Scientist: The target is an MPN domain-containing protein from Chloroflexota, possibly a single domain of it. The site combines a helix with nearby strands and loops, and the binder is a nanobody, numbered sequentially along its chain.

Target: MSTLRLHLSAALRAALEAEARQGAPNEVCGVLGGIWRGAIGYATCHIAVPNIAPTPQTHFVMDHGVMVAAIEALERARRDLIGVYHSHPCSAPIPSPADLAACAWIATPYLIIGYAATQPTLAAWLLNGATFTHLLLI

Starting nanobody: QVQLVESGGGLVQAGGSLRLSCAASGSTSSINNMGWYRQAPGKQRDFLAVINRGGITIYADSVKGRFTISRDNAKNTAYLQMNSLKVEDTAVYYCAAIVSGVRVRLYWGQGTQVTVSS

Predicted starting complex, target first:
């Protein structure tokens, strides 16, 4: 079996970085759309979902009704849900203990946009039981 | 494949209570979120409440304090306790589940009617 990988189109990468910068100091979040081909998820679009966490600078909670509507919109457009994303406006794209406690997306790509420095860094993860493992981002 | 079956709907007087159940069957080990929605005739579907595998819950403002979602992972069943029902709560209530994995899937139940009479 091929190793699971996530591919971001250049346009999507730019859009996610822009959304994350504009949302700072709050975390932003949403869903990634595209097409699965074998073990590679080709993400080409996103749908932003409001972060309704009480402390949005360090936590995210997706507005669930909007998230389900976004998933349905992808289905109507004959697109796959490739993964979910959120931002770390002041830190590296590494899952926090809060991310681990809140995440229920088993075996679904989990993309983080991090701003530990001026230029953003992106990293992808899979929840494997109680831990996140690094997912190859290509 | 996951199948969702709602039960517990019916006719109730305003101020009363009902408890809805949503039993999931099939490939249930990957169910991420289970949630409740409703749709009244001529209206858009409204989100009510969701609970994830870890027990985190989210409620719509319109039902906060009156409705409680819970989940029994061993039975693959979600519940919606509805108290202080109003005529405006009359709708078909739908269960939904998100099954996580490489191919994320959203499943819907058939719906159960709740009618609140004044």

Colleague: Every structure and binding outcome here is a computed prediction, with nothing measured experimentally.

Scientist: Each candidate edits the parent sequence, meaning the best nanobody so far. What does Ser100 to Gly in CDR3 do?

Colleague: It scores below the parent sequence. Serine rests against target Trp105 and hydrogen-bonds to the backbone of target Ile106. Glycine only grazes that loop, so the missing side chain probably explains the drop.

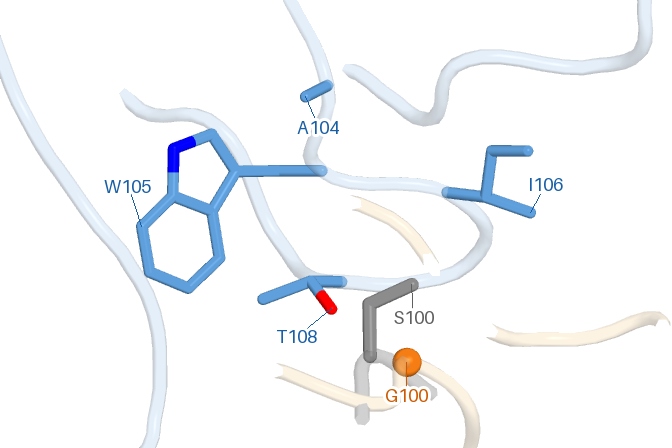
Ser100 to Gly, with the old side chain in gray, the new residue in orange, and target Ala104, Trp105, Ile106 and Thr108 in blue. In every panel, a dashed line is a polar contact in that particular model; the text counts only contacts that most of the models share.

Scientist: And Asn32 to Phe, in CDR1?

Colleague: Predicted binding is greatly reduced. The ring lies against target Ala104 and Trp105, but cannot replace asparagine's hydrogen bond to the Ala104 backbone, which appears to matter more.

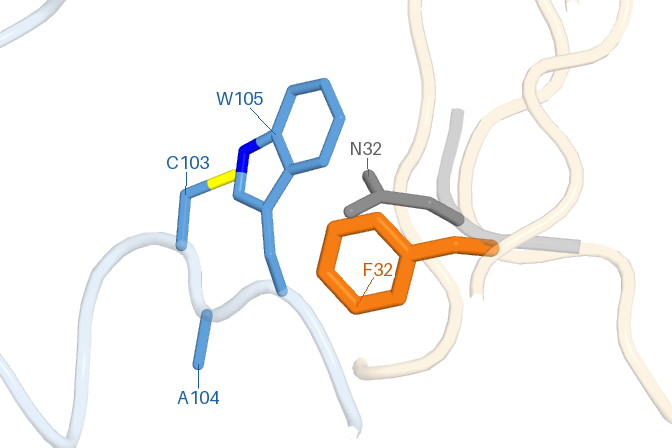
Asn32 to Phe, beside target Cys103, Ala104 and Trp105.

Scientist: How does Arg103 to Trp in CDR3 fare?

Colleague: It scores far below the parent sequence. Arginine leans on target Trp36 and forms a salt bridge with target Asp80. Losing the charge is a plausible cause, but this candidate cannot be placed reliably.

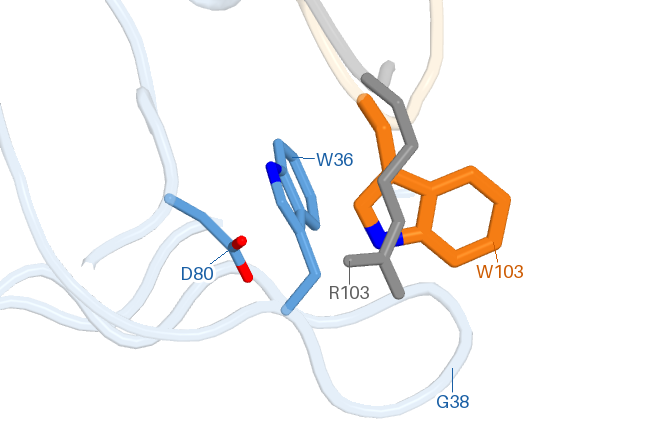
Arg103 to Trp, with target Trp36, Gly38 and Asp80.

Scientist: What about Asn52 to Arg, in CDR2?

Colleague: Predicted binding improves, and Arg52 joins the parent sequence. Asparagine skims target Ala102 and Ala104, while the longer arginine brushes target Val61, Met62 and Ala102. Such faint contacts don't explain the gain.

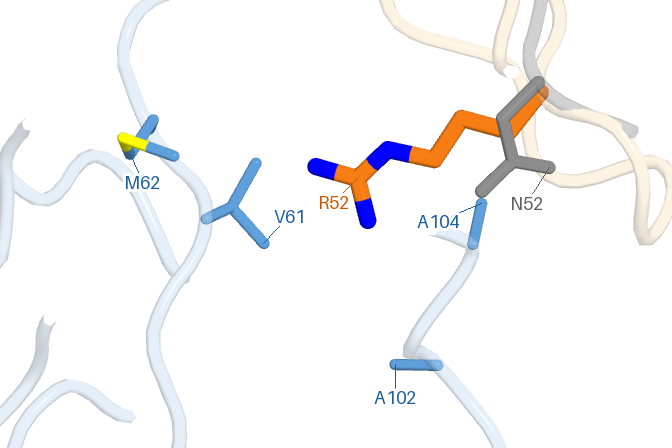
Asn52 to Arg, with target Val61, Met62, Ala102 and Ala104.

Scientist: Suppose we edit Asn32 to Tyr?

Colleague: That scores below the parent sequence. Tyrosine contacts target Met67, Ala104 and Trp105, and hydrogen-bonds to Trp105. These additions apparently fail to make up for the lost bond to the Ala104 backbone.

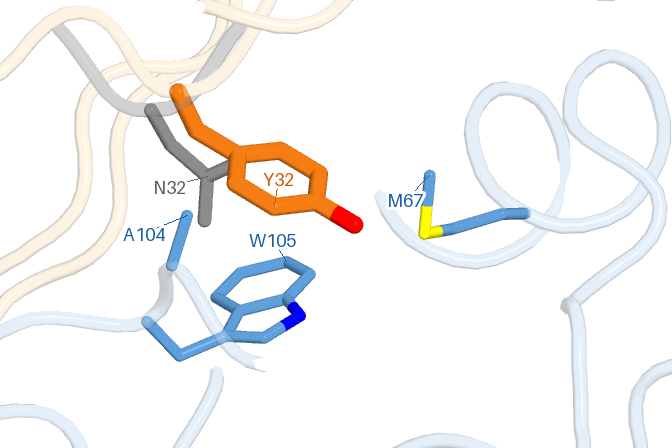
Asn32 to Tyr, with target Met67, Ala104 and Trp105.

Scientist: What happens with Ile98 to Leu, in CDR3?

Colleague: Predicted binding is sharply reduced. Isoleucine sits against target Trp105, whereas leucine yields no dependable model of the complex. The two are the same size, so where the side chain branches may matter.

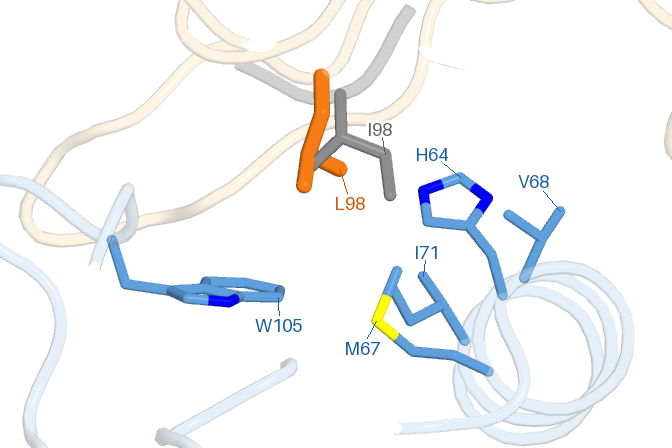
Ile98 to Leu, with target His64, Met67, Val68, Ile71 and Trp105.

Scientist: And Ser100 to Leu?

Colleague: It scores far below the parent sequence, and its placement is uncertain. Like glycine, leucine lacks the hydroxyl that bonds to the backbone of target Ile106, and its bulk may also crowd the loop.

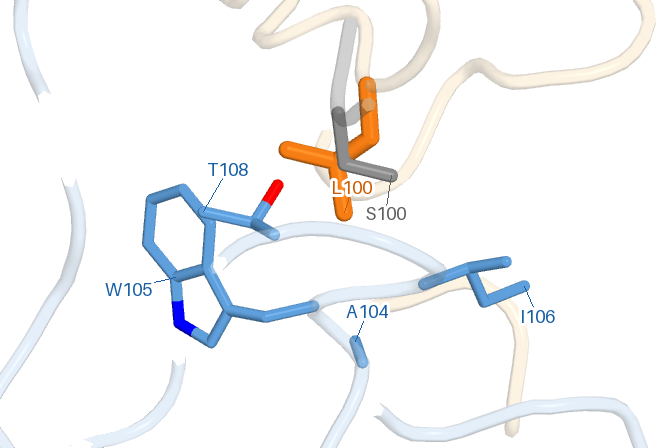
Ser100 to Leu, laid onto the earlier design's pose, with target Ala104, Trp105, Ile106 and Thr108.

Scientist: How about Leu106 to Met, in CDR3?

Colleague: Predicted binding is reduced. Both side chains cover Val68, Ile71 and Glu72 on the target helix, so their own contacts don't explain it. Binder Trp108 loses its hydrogen bond to target Glu72, which may contribute.

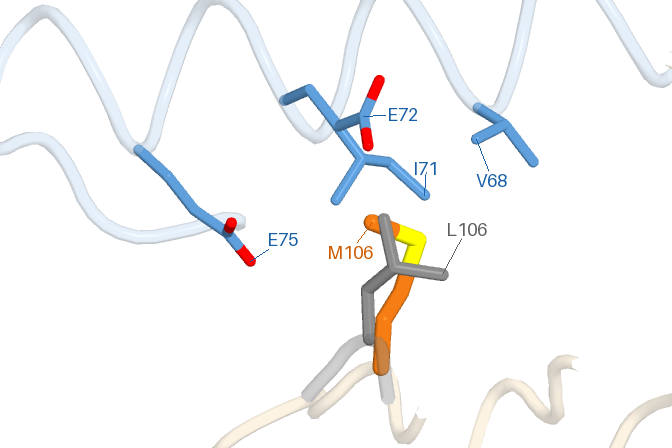
Leu106 to Met, with target Val68, Ile71, Glu72 and Glu75.

Scientist: What does Asn32 to Arg give?

Colleague: A large reduction in predicted binding. Arginine meets target Ile106 instead of Ala104, and binder Ile98 and Gly101 lose contacts with that same loop. Phenylalanine, tyrosine and arginine all forfeit the Ala104 backbone bond, suggesting that it anchors CDR1.

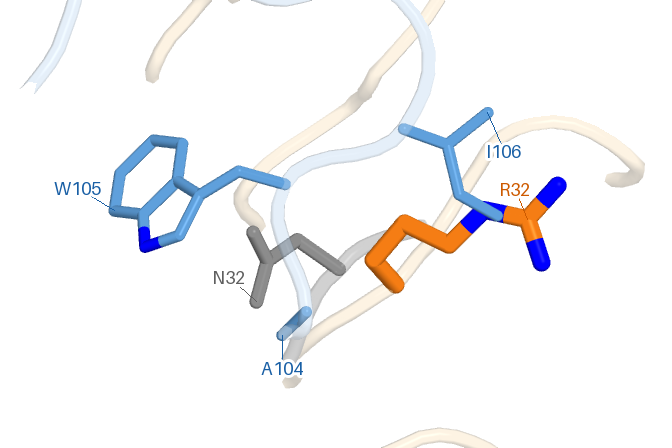
Asn32 to Arg, with target Ala104, Trp105 and Ile106.

Scientist: And Gly101 to Leu, in CDR3?

Colleague: This candidate scores far below the parent sequence. Glycine's backbone hydrogen-bonds to target Ile106 and Thr108, while leucine merely grazes target Ala107. Binder Val102 also loses its contact with target Leu4 and its bond to target Trp36.

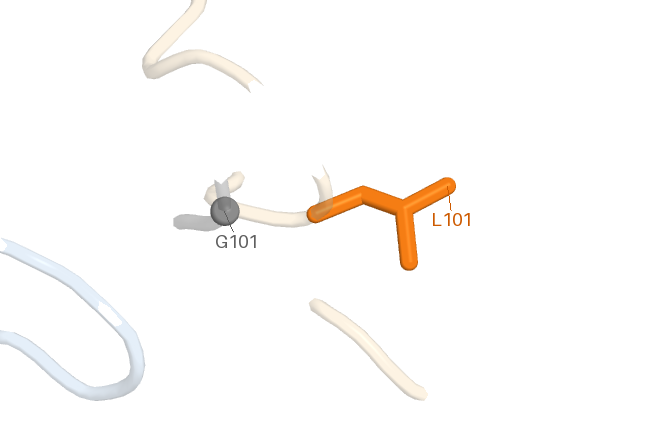
Gly101 to Leu, with the old binder laid onto the new pose.

Scientist: Where does Asn33 to Lys, in CDR1, land?

Colleague: Far below the parent sequence. Lysine presses on target His64, which asparagine only brushes in the parent sequence. But binder Ile56, Ser100 and Val102 all lose contacts, so the longer, charged side chain may shift the nanobody.

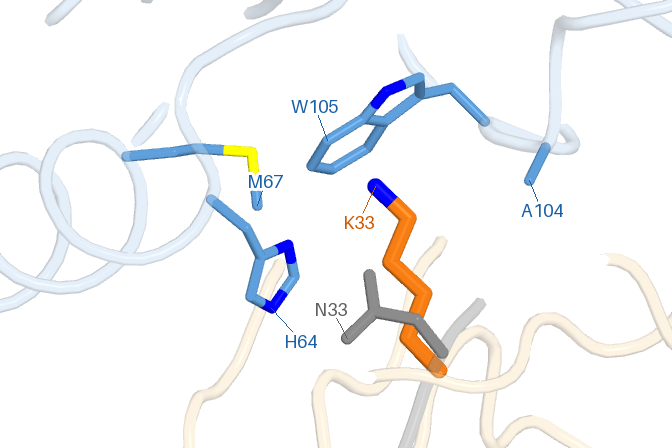
Asn33 to Lys, with target His64, Met67, Ala104 and Trp105.

Scientist: What about Val104 to Leu, in CDR3?

Colleague: Predicted binding is greatly reduced, and no trustworthy arrangement emerges. Valine nestles among target Leu81, Trp105 and Thr108, a space that may be too tight for leucine.

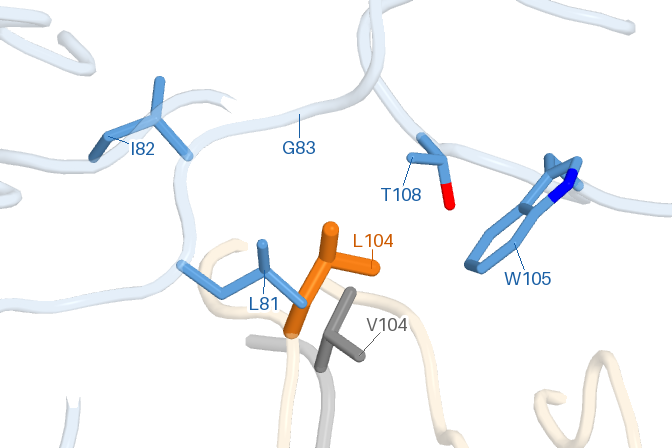
Val104 to Leu, with target Leu81, Ile82, Gly83, Trp105 and Thr108.

Scientist: How does Gly101 to Gln do?

Colleague: It scores far below the parent sequence. As with leucine, both backbone bonds vanish, leaving a light touch on target Ala107. Since polar and nonpolar replacements both suffer, the loop probably needs glycine's small size or backbone freedom.

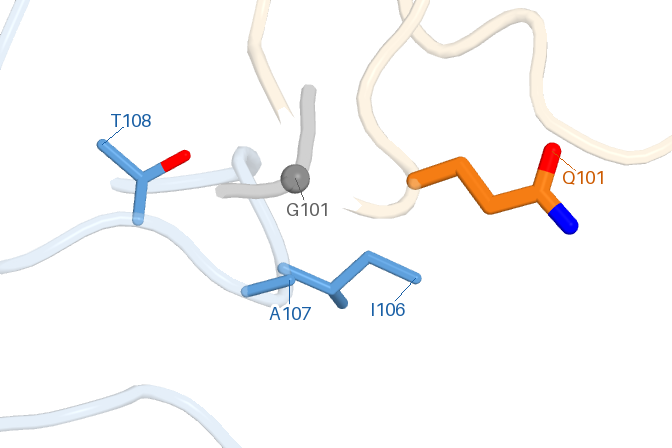
Gly101 to Gln, with target Ile106, Ala107 and Thr108.

Scientist: And Val102 to Arg, in CDR3?

Colleague: It scores above the parent sequence and is carried forward. Arginine keeps valine's contacts with target Leu4 and Trp36 and adds a hydrogen bond to the backbone of target Gly38. New backbone-to-backbone bonds link it to target Ala107, and binder Val104 to target Leu81. Its long stem seems to preserve the packing while its polar tip reaches further.

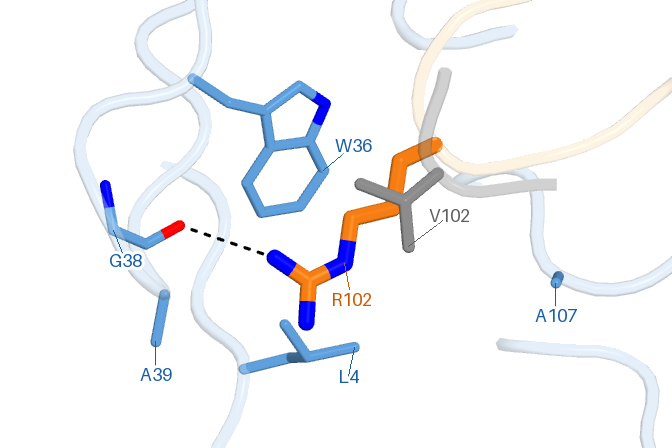
Val102 to Arg, with target Leu4, Trp36, Gly38, Ala39 and Ala107.

Scientist: What comes of Ile58 to Gln, in CDR2?

Colleague: Predicted binding is improved, so the edit stays. Isoleucine contacts target Val61 and His64, whereas glutamine lies against target Ile52 and hydrogen-bonds to the His64 backbone. Binder Asn33 and Arg52 gain bonds to target His64 and the Met62 backbone, respectively. This polar network probably outweighs the lost bond between binder Trp108 and target Glu72.

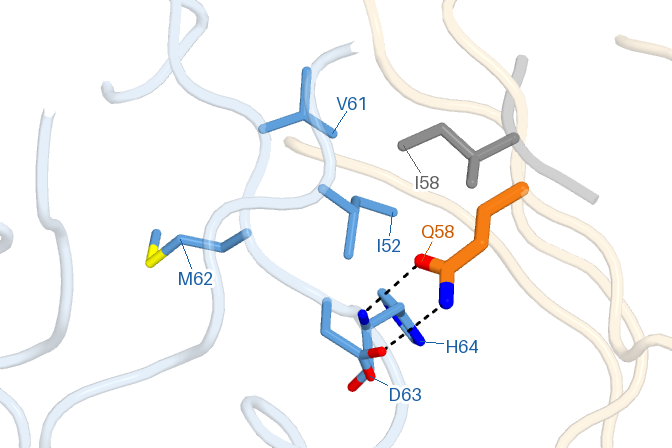
Ile58 to Gln, with target Ile52, Val61, Met62, Asp63 and His64.

Scientist: Which design is best overall?

Colleague: The one combining Asn52 to Arg, Val102 to Arg and Ile58 to Gln. It scores far above the start, with a confidently predicted interface.

Its sequence: QVQLVESGGGLVQAGGSLRLSCAASGSTSSINNMGWYRQAPGKQRDFLAVIRRGGITQYADSVKGRFTISRDNAKNTAYLQMNSLKVEDTAVYYCAAIVSGRRVRLYWGQGTQVTVSS

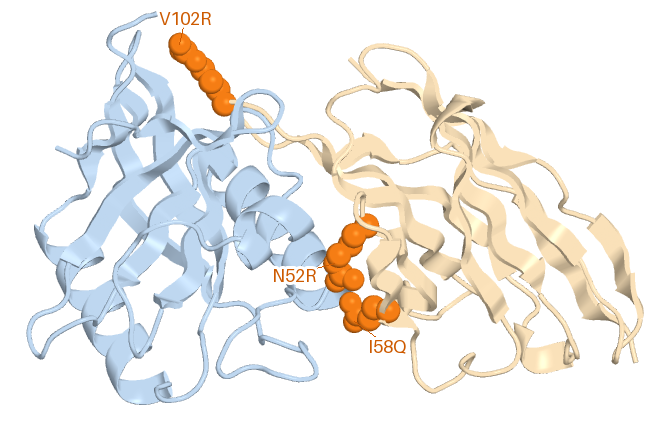
The final complex, with the target in pale blue, the binder in pale orange and the edited side chains as orange spheres.

Scientist: So what does this target want from a binder?

Colleague: The predictions favor a CDR3 fitted closely to the target loop from Trp105 to Thr108. On the binder, that means beta-branched Ile98 and Val104, a small hydrogen-bonding Ser100, and Gly101. They also favor binder Asn32 bonding to the target backbone, Arg103 pairing with target Asp80, and Leu106 covering the target helix.

The gains come from long polar side chains at binder positions 52, 58 and 102, all of which hydrogen-bond to the target backbone in the final model. The predictions argue against extra bulk at binder positions 32, 33, 100, 101 and 104, against removing Ser100's hydroxyl or Arg103's charge, and against assuming that similar hydrophobic residues are interchangeable.